Researcher: How does a small protein grip a surface where greasy leucines and isoleucines sit among lysines, arginines and aspartates? It has to cover the hydrocarbon without stranding the charges. That is the problem posed by this site on a bacterial nucleotidyltransferase domain-containing protein.

The target is: MYSGVRFREHGNDKGNPLMAQRNENVIKIVRQFLDEIQKSYKIELAFLYGSYAKGASNEWSDIDIAIVSPDFSDDLLKERLILTKLAIPIDDRIEPKPFNKESFNPNDPLVYEITQNGLPLI

The starting minibinder, 70 residues long, is: NDIKKLLDEIRKIRRARNALRAIRDYAEEKLASKDVKKEDKEKYEEIIEMAEEMMAELQKMLDMLLAMAN

Predicted complex (target, then binder):
């Protein structure tokens, strides 16, 4: 699998101490968010994806988080709104994307991207 | 300093409002689609209403912060 382990973005951010510190801070923020979600939902899988997973982020970049739970209803846009409300007091950069078992389907190009290039969190 | 903190709060509130607006706009787009199912219309209307209520609360906070910045 050639997943997101291959970073060809600008700069050598994995070896940069400032980038390493920023990534550690983002992971702490994401775990705080996942802990909040877990109070109400079982999380089967979670991924950091997008610019932070690719190493192409800056300090204003969205923190894209995919959350897979059997407890999310099929009204996924409403679930996203609820998750966005939960994210606001934690970090304004968080962009949650909820999935249930049926919607976390590799035929969806976004799901394919997440599973290939995302950073597993759970 | 107090000014930087105030500007940071304004930025955070605007970003949160923009995230809610994106969800509202997506629901509006789906509601307006010719292919929208009758059973989904009420779901999109509810999402729009919820997002607008949350945005209105953030707008009140933003208006107060902007007044303080002037």
């Amino acid at each position: 699998m050639y997943s997101g382990v291959r970073f060809r973005e600008h700069g050598n951010d994995k070896g940069n101490p400032l980038m390493a510190q920023r990534n550690e801070n983002v992971i702490k923020i994401v775990r705080q968010f996942l802990d909040e979600i877990q109070k109400s939902y079982k999380i089967e899988l979670a991924f950091l994806y997008g610019s932070y997973a690719k190493g192409a982020s800056n300090e204003w970049s969205d923190i894209d988080i995919a959350i897979v739970s059997p407890d999310f209803s099929d009204d996924l846009l409403k679930e996203r709104l609820i998750l966005t409300k939960l994210a606001i007091p934690i970090d304004d950069r968080i962009e949650p994307k909820p999935f249930n078992k049926e919607s976390f389907n590799p035929n969806d190009p976004l799901v394919y991207e997440i599973t290939q290039n995302g950073l597993p969190l759970i | 300093n107090d000014i930087k903190k105030l500007l940071d709060e304004i930025r955070k509130i605007r970003r949160a409002r923009n995230a809610l607006r994106a969800i509202r706009d997506y629901a509006e787009e789906k509601l307006a689609s010719k292919d929208v199912k009758k059973e989904d219309k009420e779901k999109y209307e509810e999402i729009i209403e919820m997002a607008e209520e949350m945005m209105a609360e953030l707008q009140k906070m933003l208006d107060m912060l902007l007044a303080m910045a002037n």

Modeller: Every structure and binding effect here is inferred by computation, and none is measured. The binder starts with its first two helices against a target helix bearing Leu77, Lys78, Leu81, Lys85 and Ile88. Its first helix also reaches the target's loop residues Asp62 and Asp92.

Researcher: The first trial is R15L+A19D, in the first helix. Binder Arg15 forms a salt bridge with target Asp62, hydrogen-bonds to the Trp60 backbone and rests on Asp92 and Arg93. Binder Ala19 grazes target Thr84 and Glu95. How does recognition change?

Modeller: Predicted recognition worsens sharply, and no reliable pose emerges. Removing a positive charge and adding a negative one near acidic loops is a plausible cause, though the two effects cannot be separated.

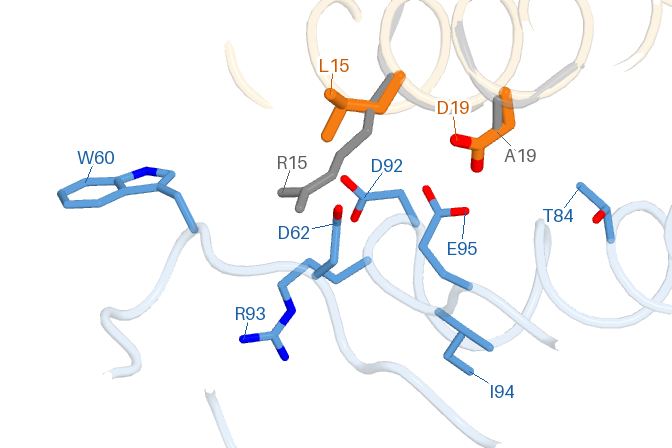
R15L+A19D on the earlier pose near target Trp60, Asp62, Asp92 and Glu95, with old side chains gray, new ones orange and target residues blue. These views use one predicted model apiece and draw its polar contacts as dashes; the text goes by what most predictions agree on, which may be fewer bonds.

Researcher: Next is A16R+L20F+A27R+A51N. Binder Ala16 and Ala51 lie against target Ile88 and Leu81, respectively. Binder Leu20 skims target Leu81, Thr84 and Ile88, and Ala27 skims Leu77. Improvement or regression?

Modeller: A predicted regression. The binder docks differently, with none of the new residues in steady contact. Three polar groups facing a greasy patch may be responsible.

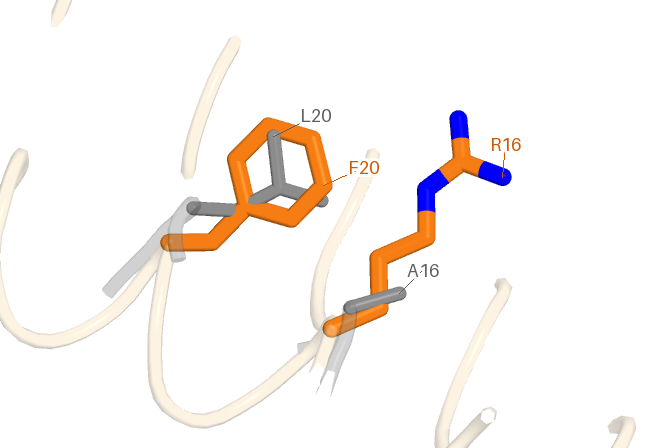
Close-up of L20F+A16R, with no target residue near enough to draw.

Researcher: R15K+A19L+L20I+M50L changes binder Arg15 at the loops, the lightly touching Ala19 and Leu20, and second-helix Met50, which lies on target Lys78 and Leu81. Does complementarity improve?

Modeller: No, predicted binding is much worse, with no dependable pose. Each change preserves chemical class, so reach and shape may be at fault.

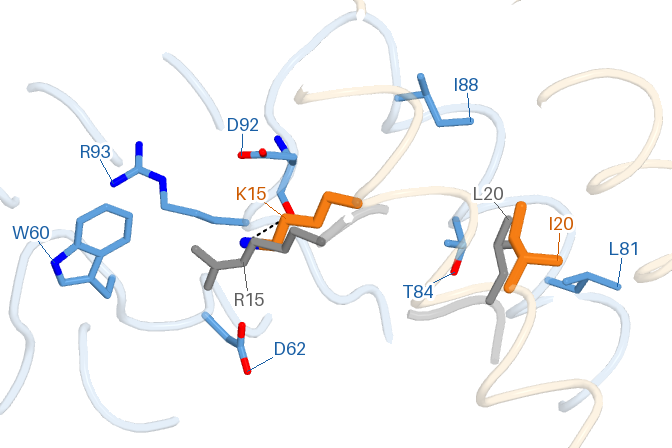
R15K+L20I near target Asp62, Leu81, Ile88 and Asp92.

Researcher: R15A+A16S+A27L+Y44Q alters the binder's loop-binding Arg15, Ala16 on target Ile88, and Ala27 and Tyr44, which respectively brush and press on target Leu77. What happens to recognition?

Modeller: Its predicted strength is about unchanged. Yet the pose shifts and none of the four keeps a steady contact, so the contacts do not explain the tie. The starting design remains the current lead.

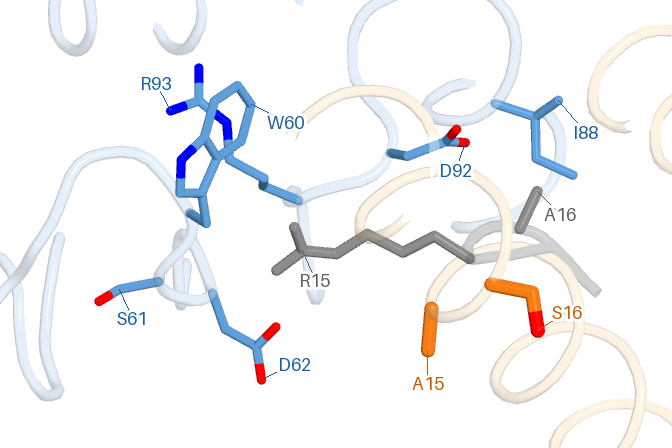
R15A+A16S near target Trp60, Asp62, Ile88 and Asp92.

Researcher: I23F enlarges a first-helix binder residue that sits on target Leu77, Arg80 and Leu81. Is that a step forward or back?

Modeller: A step back in predicted binding. The binder repositions, leaving Phe23 without a steady partner. Perhaps this particular set of neighbours cannot seat the ring against the target.

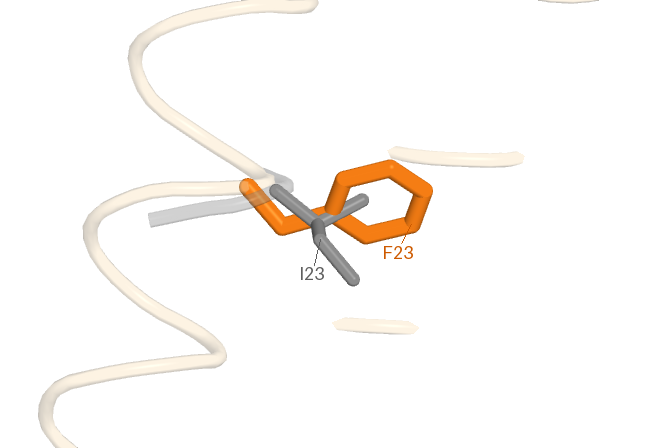
Close-up of I23F, with no target residue within drawing range.

Researcher: R15Q+A16S replaces binder Arg15, paired with target Asp62, and binder Ala16, against target Ile88. Is the fit better?

Modeller: No, modelled binding worsens. In a different pose, binder Gln15 hydrogen-bonds to target Asp62, while Ser16 has no lasting contact. A neutral amide may be a weak substitute for a salt bridge here.

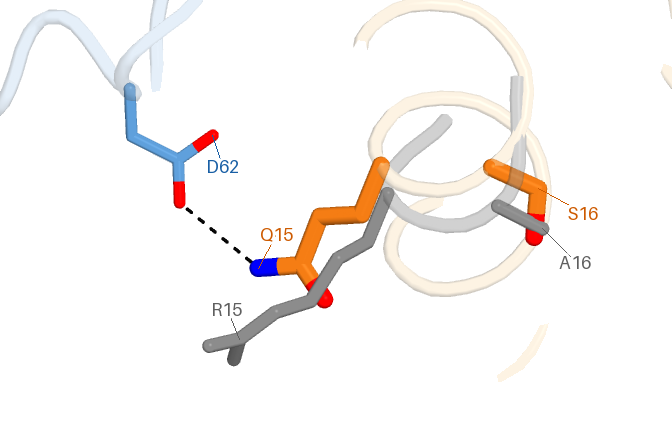
R15Q+A16S with target Asp62.

Researcher: R15V changes only that binder arginine, with its links to target Trp60, Asp62, Asp92 and Arg93. How does recognition respond?

Modeller: It is predicted to worsen. The pose changes and Val15 holds nothing steadily. Lost charge pairing probably contributes, although the tie involving alanine shows that other changes can offset the loss.

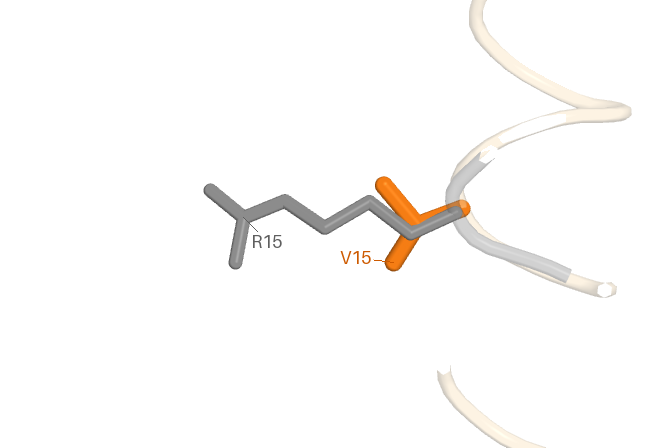
Close-up of R15V, with no target residues drawn.

Researcher: In L20I+I23T+A27E+A51G, the binder changes Ile23 on target Leu77, Arg80 and Leu81, Ala51 on target Leu81, and the glancing Leu20 and Ala27. Improvement or regression?

Modeller: Neither; predicted binding is on par. The binder sits differently, with all four lacking steady contact, and the contacts offer no explanation. The current lead stays.

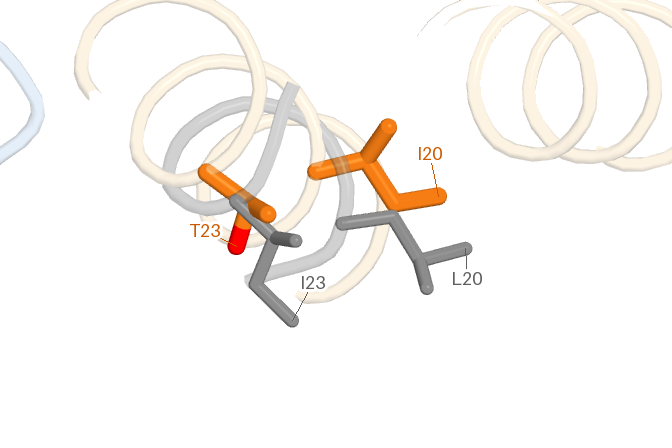
Close-up of I23T+L20I, with no target residue close enough to show.

Researcher: Now L20F+K34P. Binder Leu20 only skims target Leu81, Thr84 and Ile88, and binder Lys34 is in a loop with no steady target contact. Does complementarity improve?

Modeller: Yes, predicted binding improves greatly, and both changes enter the current lead. Binder Phe20 lies across target Leu81, Thr84, Lys85 and Ile88, although binder Ala51 and Met54 stop packing on Leu81. The ring plausibly fills space that leucine left open. Pro34 makes no steady contact but could stiffen its loop, so credit is unresolved, especially as Phe20 did not rescue the earlier, more polar combination.

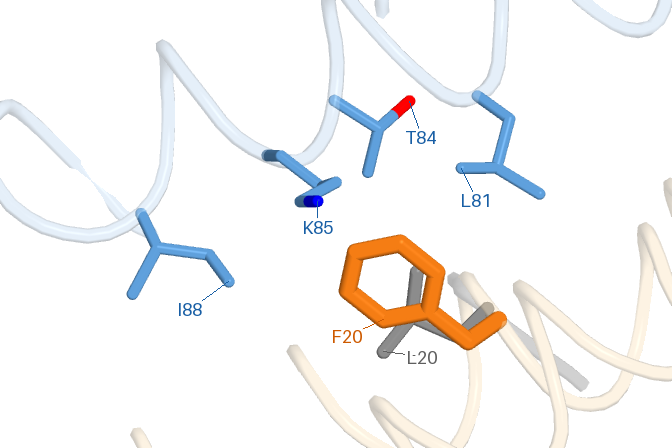
L20F with target Leu81, Thr84, Lys85 and Ile88.

Researcher: Consider R11K+R15Q+I23E+I47L. Binder Arg11 pairs with target Asp92, and Arg15 now pairs with both Asp62 and Asp92. Binder Ile23 covers target Leu77, Arg80 and Leu81, while second-helix Ile47 covers Leu77 and Lys78. How does recognition change?

Modeller: Predicted recognition deteriorates badly. In a new pose, binder Lys11 meets target Glu95 but sits near the like charge of Arg80. Binder Gln15 and Glu23 merely brush target Asp62 and Tyr2, respectively, and Leu47 has no steady contact. Losing salt bridges and hydrophobic cover together probably costs too much.

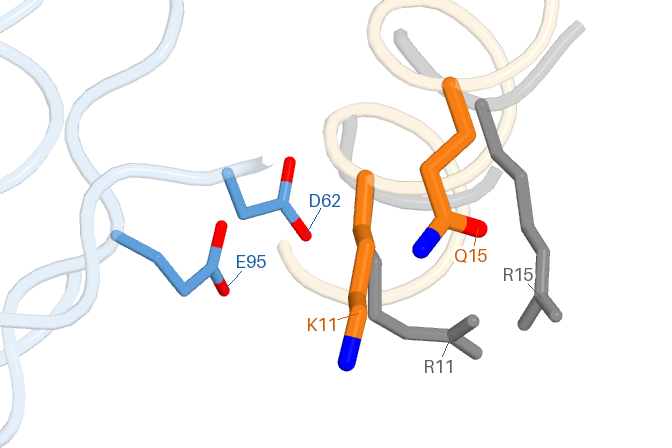
R15Q+R11K with target Asp62 and Glu95.

Researcher: R15K alone keeps the charge of binder Arg15, which bridges target Asp62 and Asp92, bonds to the Trp60 backbone and rests on Arg93. Gain or loss?

Modeller: A large predicted loss. Binder Lys15 pairs with target Asp62 and touches Asp92, but the Asp92 salt bridge and the Trp60 and Arg93 contacts disappear. Lysine's single amino group seems unable to span as many partners as arginine's broad guanidinium.

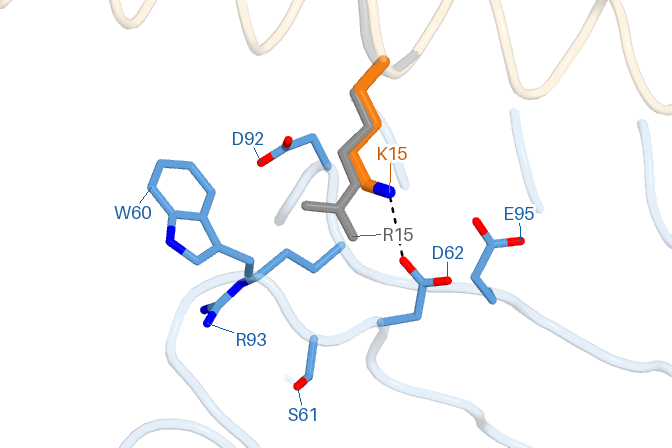
R15K near target Trp60, Asp62, Asp92 and Arg93.

Researcher: A16F changes binder Ala16, which in the current lead only grazes target Ile88. Does the fit improve?

Modeller: Yes, predicted binding improves, and Phe16 is carried forward. It rests on target Ala87, Ile88, Asp91 and Asp92, while binder Arg15 gains a hydrogen bond to the Asp92 backbone. One helical turn from Phe20, the ring appears to extend the hydrophobic cover to the end of the target helix.

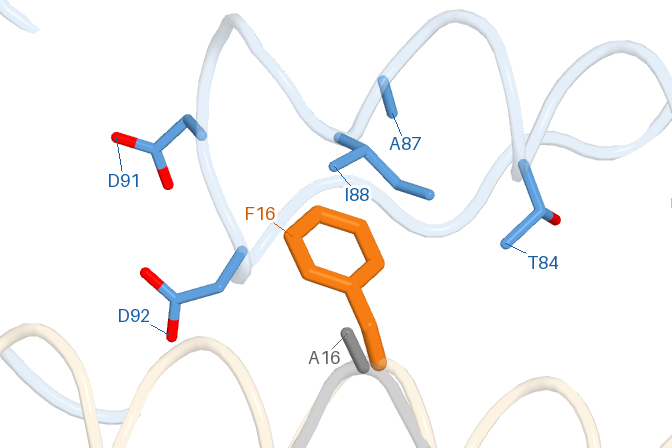
A16F with target Ala87, Ile88, Asp91 and Asp92.

Researcher: K12L+F16A+F20L+E46Q replaces both binder rings around target Ile88, along with binder Lys12 on target Asp92 and binder Glu46, paired with target Lys78. What happens to recognition?

Modeller: It is predicted to worsen severely. The pose shifts and all four lose steady contact. Less aromatic packing and a missing salt bridge could both contribute.

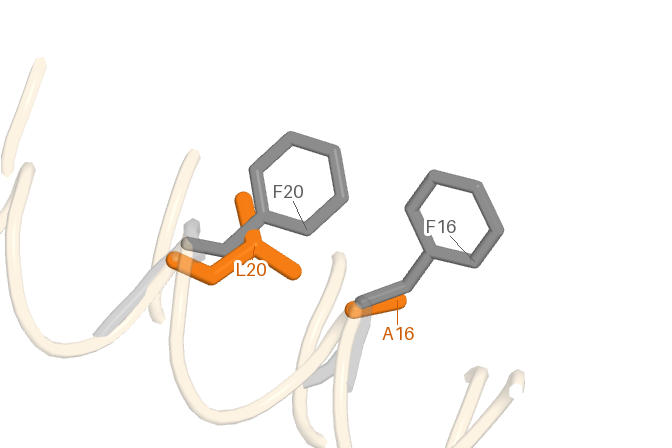
Close-up of F16A+F20L, with no target residue near enough to draw.

Researcher: In K37S+M54I, binder Lys37 is a loop residue without steady target contact, and second-helix Met54 leans on target Lys85. Improvement or regression?

Modeller: A major predicted regression, without a trustworthy pose. Branched isoleucine may lack methionine's flexible reach along the lysine, but the loop change could also matter.

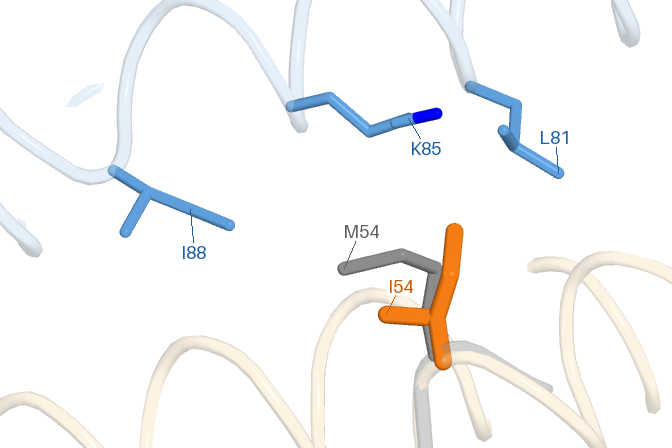
M54I on the earlier pose, near target Leu81, Lys85 and Ile88.

Researcher: K43Q neutralises binder Lys43, which rests against target Asp75 from the second helix. Does complementarity improve?

Modeller: No, computed binding falls steeply and no convincing pose remains. Positive charge near the aspartate may help position the binder, though this modest contact hardly explains so large an effect.

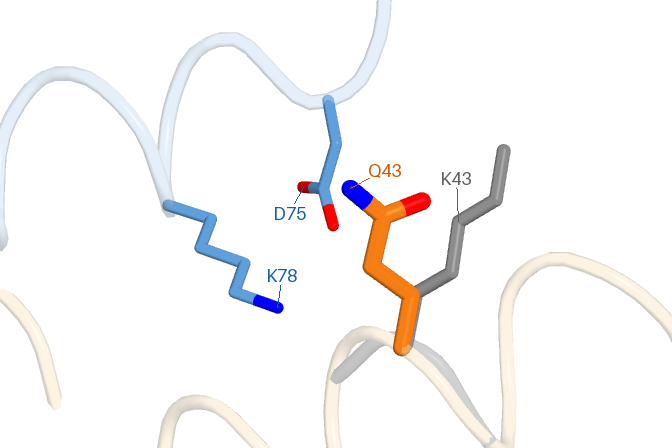
K43Q on the earlier pose, near target Asp75 and Lys78.

Researcher: Take R15K+I23F+Y44N+M61K. Binder Arg15 engages target Trp60, Asp62, Asp92 and Arg93, and binder Ile23 covers target Leu77, Arg80 and Leu81. Binder Tyr44 now just brushes target Leu77, and Met61 has no steady contact. How does recognition change?

Modeller: Predicted recognition improves, and all four join the current lead. Binder Lys15 concentrates on target Asp92, with a salt bridge and a backbone hydrogen bond. Binder Phe23 keeps isoleucine's partners and adds target Thr84. Binder Asn44 still brushes Leu77, and Lys61 has no steady partner. Elsewhere, binder Phe16 gains target Thr84, Met50 gains Ile82, and Glu46 packs against Lys78.

R15K and I23F each lowered predicted binding alone in earlier backgrounds, so context evidently matters. The neighbouring rings may now help seat Phe23 and direct Lys15 toward Asp92, but no single change can claim the gain.

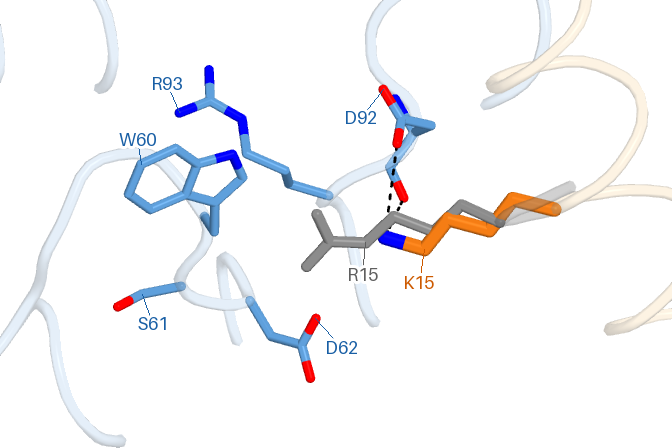
R15K near target Trp60, Asp62, Asp92 and Arg93.

Researcher: F20L+I47T shrinks binder Phe20, on target Leu81, Thr84, Lys85 and Ile88, and binder Ile47, on target Leu77 and Lys78. Forward or back?

Modeller: A long step back in predicted binding. The binder moves and neither replacement makes steady contact. Thinning the hydrophobic surface of both helices at once is the likely cause.

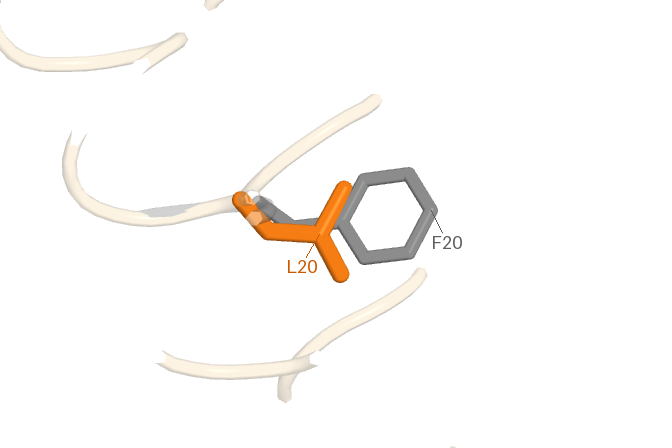
Close-up of F20L, with no target residue within drawing range.

Researcher: F16W+I47L changes binder Phe16, on target Thr84, Ala87, Ile88 and Asp92, and binder Ile47, on target Leu77 and Lys78. Is the fit better?

Modeller: No, predicted binding is far weaker, with no reliable pose. Both remain hydrophobic, so tryptophan's bulk or leucine's different branching may be the trouble.

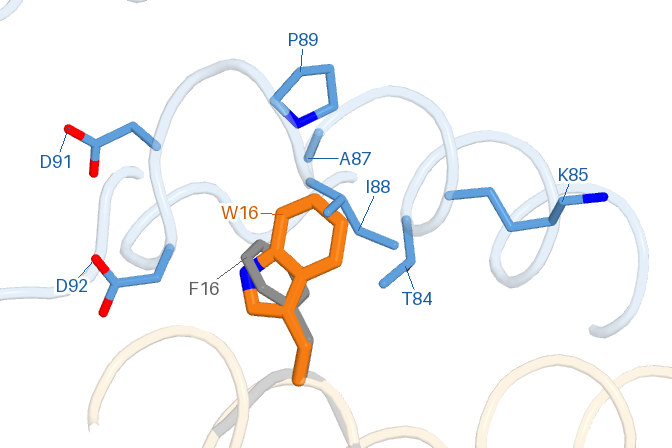
F16W on the earlier pose, near target Thr84, Ala87, Ile88 and Asp92.

Researcher: A51M lengthens second-helix binder Ala51, which lightly touches target Leu81. How does recognition respond?

Modeller: It is predicted to worsen greatly. The pose changes, leaving Met51 without steady contact. With binder Phe20, Phe23 and Met50 already around target Leu81, there may be no room for a long side chain.

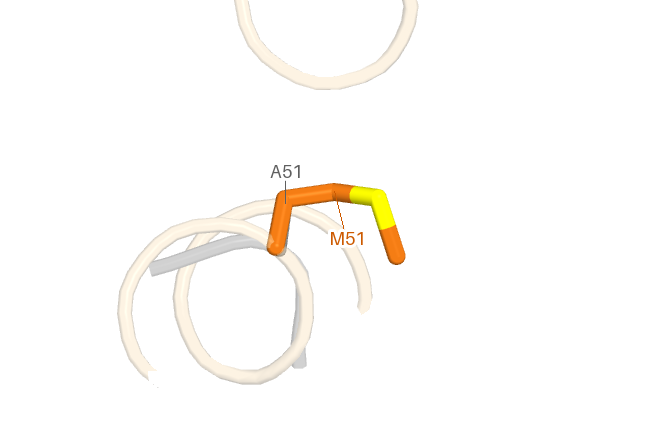
Close-up of A51M, with no target residues drawn.

Researcher: Which design comes out best overall?

Modeller: The one carrying R15K+A16F+L20F+I23F+K34P+Y44N+M61K. It has a confidently modelled interface and far better predicted binding than the start.

Its sequence is: NDIKKLLDEIRKIRKFRNAFRAFRDYAEEKLASPDVKKEDKEKNEEIIEMAEEMMAELQKKLDMLLAMAN

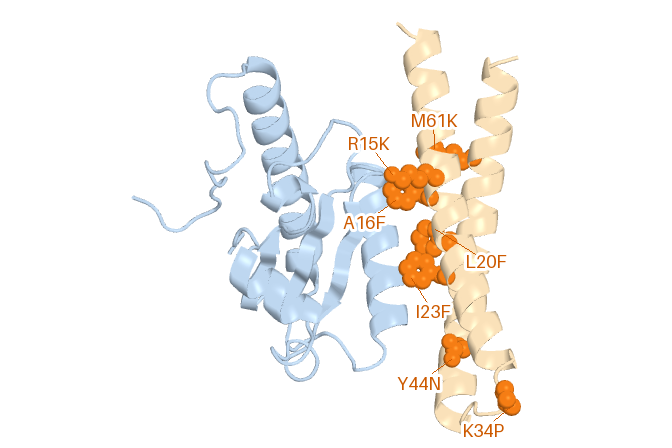
The whole final complex, with the target pale blue, the binder pale orange and side chains that differ from the start as orange spheres.

Researcher: What does this target want from a binder?

Modeller: The predictions favor a row of phenylalanines at binder positions 16, 20 and 23, covering the target helix from Leu77 to Ile88. Only Phe16 shows its benefit as a lone change, and Phe23 depends on context. Binder Tyr26 adds cover on target Leu77, while Ile47, Met50, Met54 and Leu58 supply hydrophobic packing from the second helix.

Around that core, they favor matched charges: binder Arg11, Lys12 and a basic residue at 15 toward target Asp92, binder Lys43 beside target Asp75, and binder Glu46 opposite target Lys78. They argue against lengthening binder Ala51 or neutralising Lys43 and, less firmly because those changes come in groups, against resizing the rings or replacing Ile47 or Met54. Even arginine and lysine are not freely interchangeable at position 15, so each change needs judging alongside its neighbours.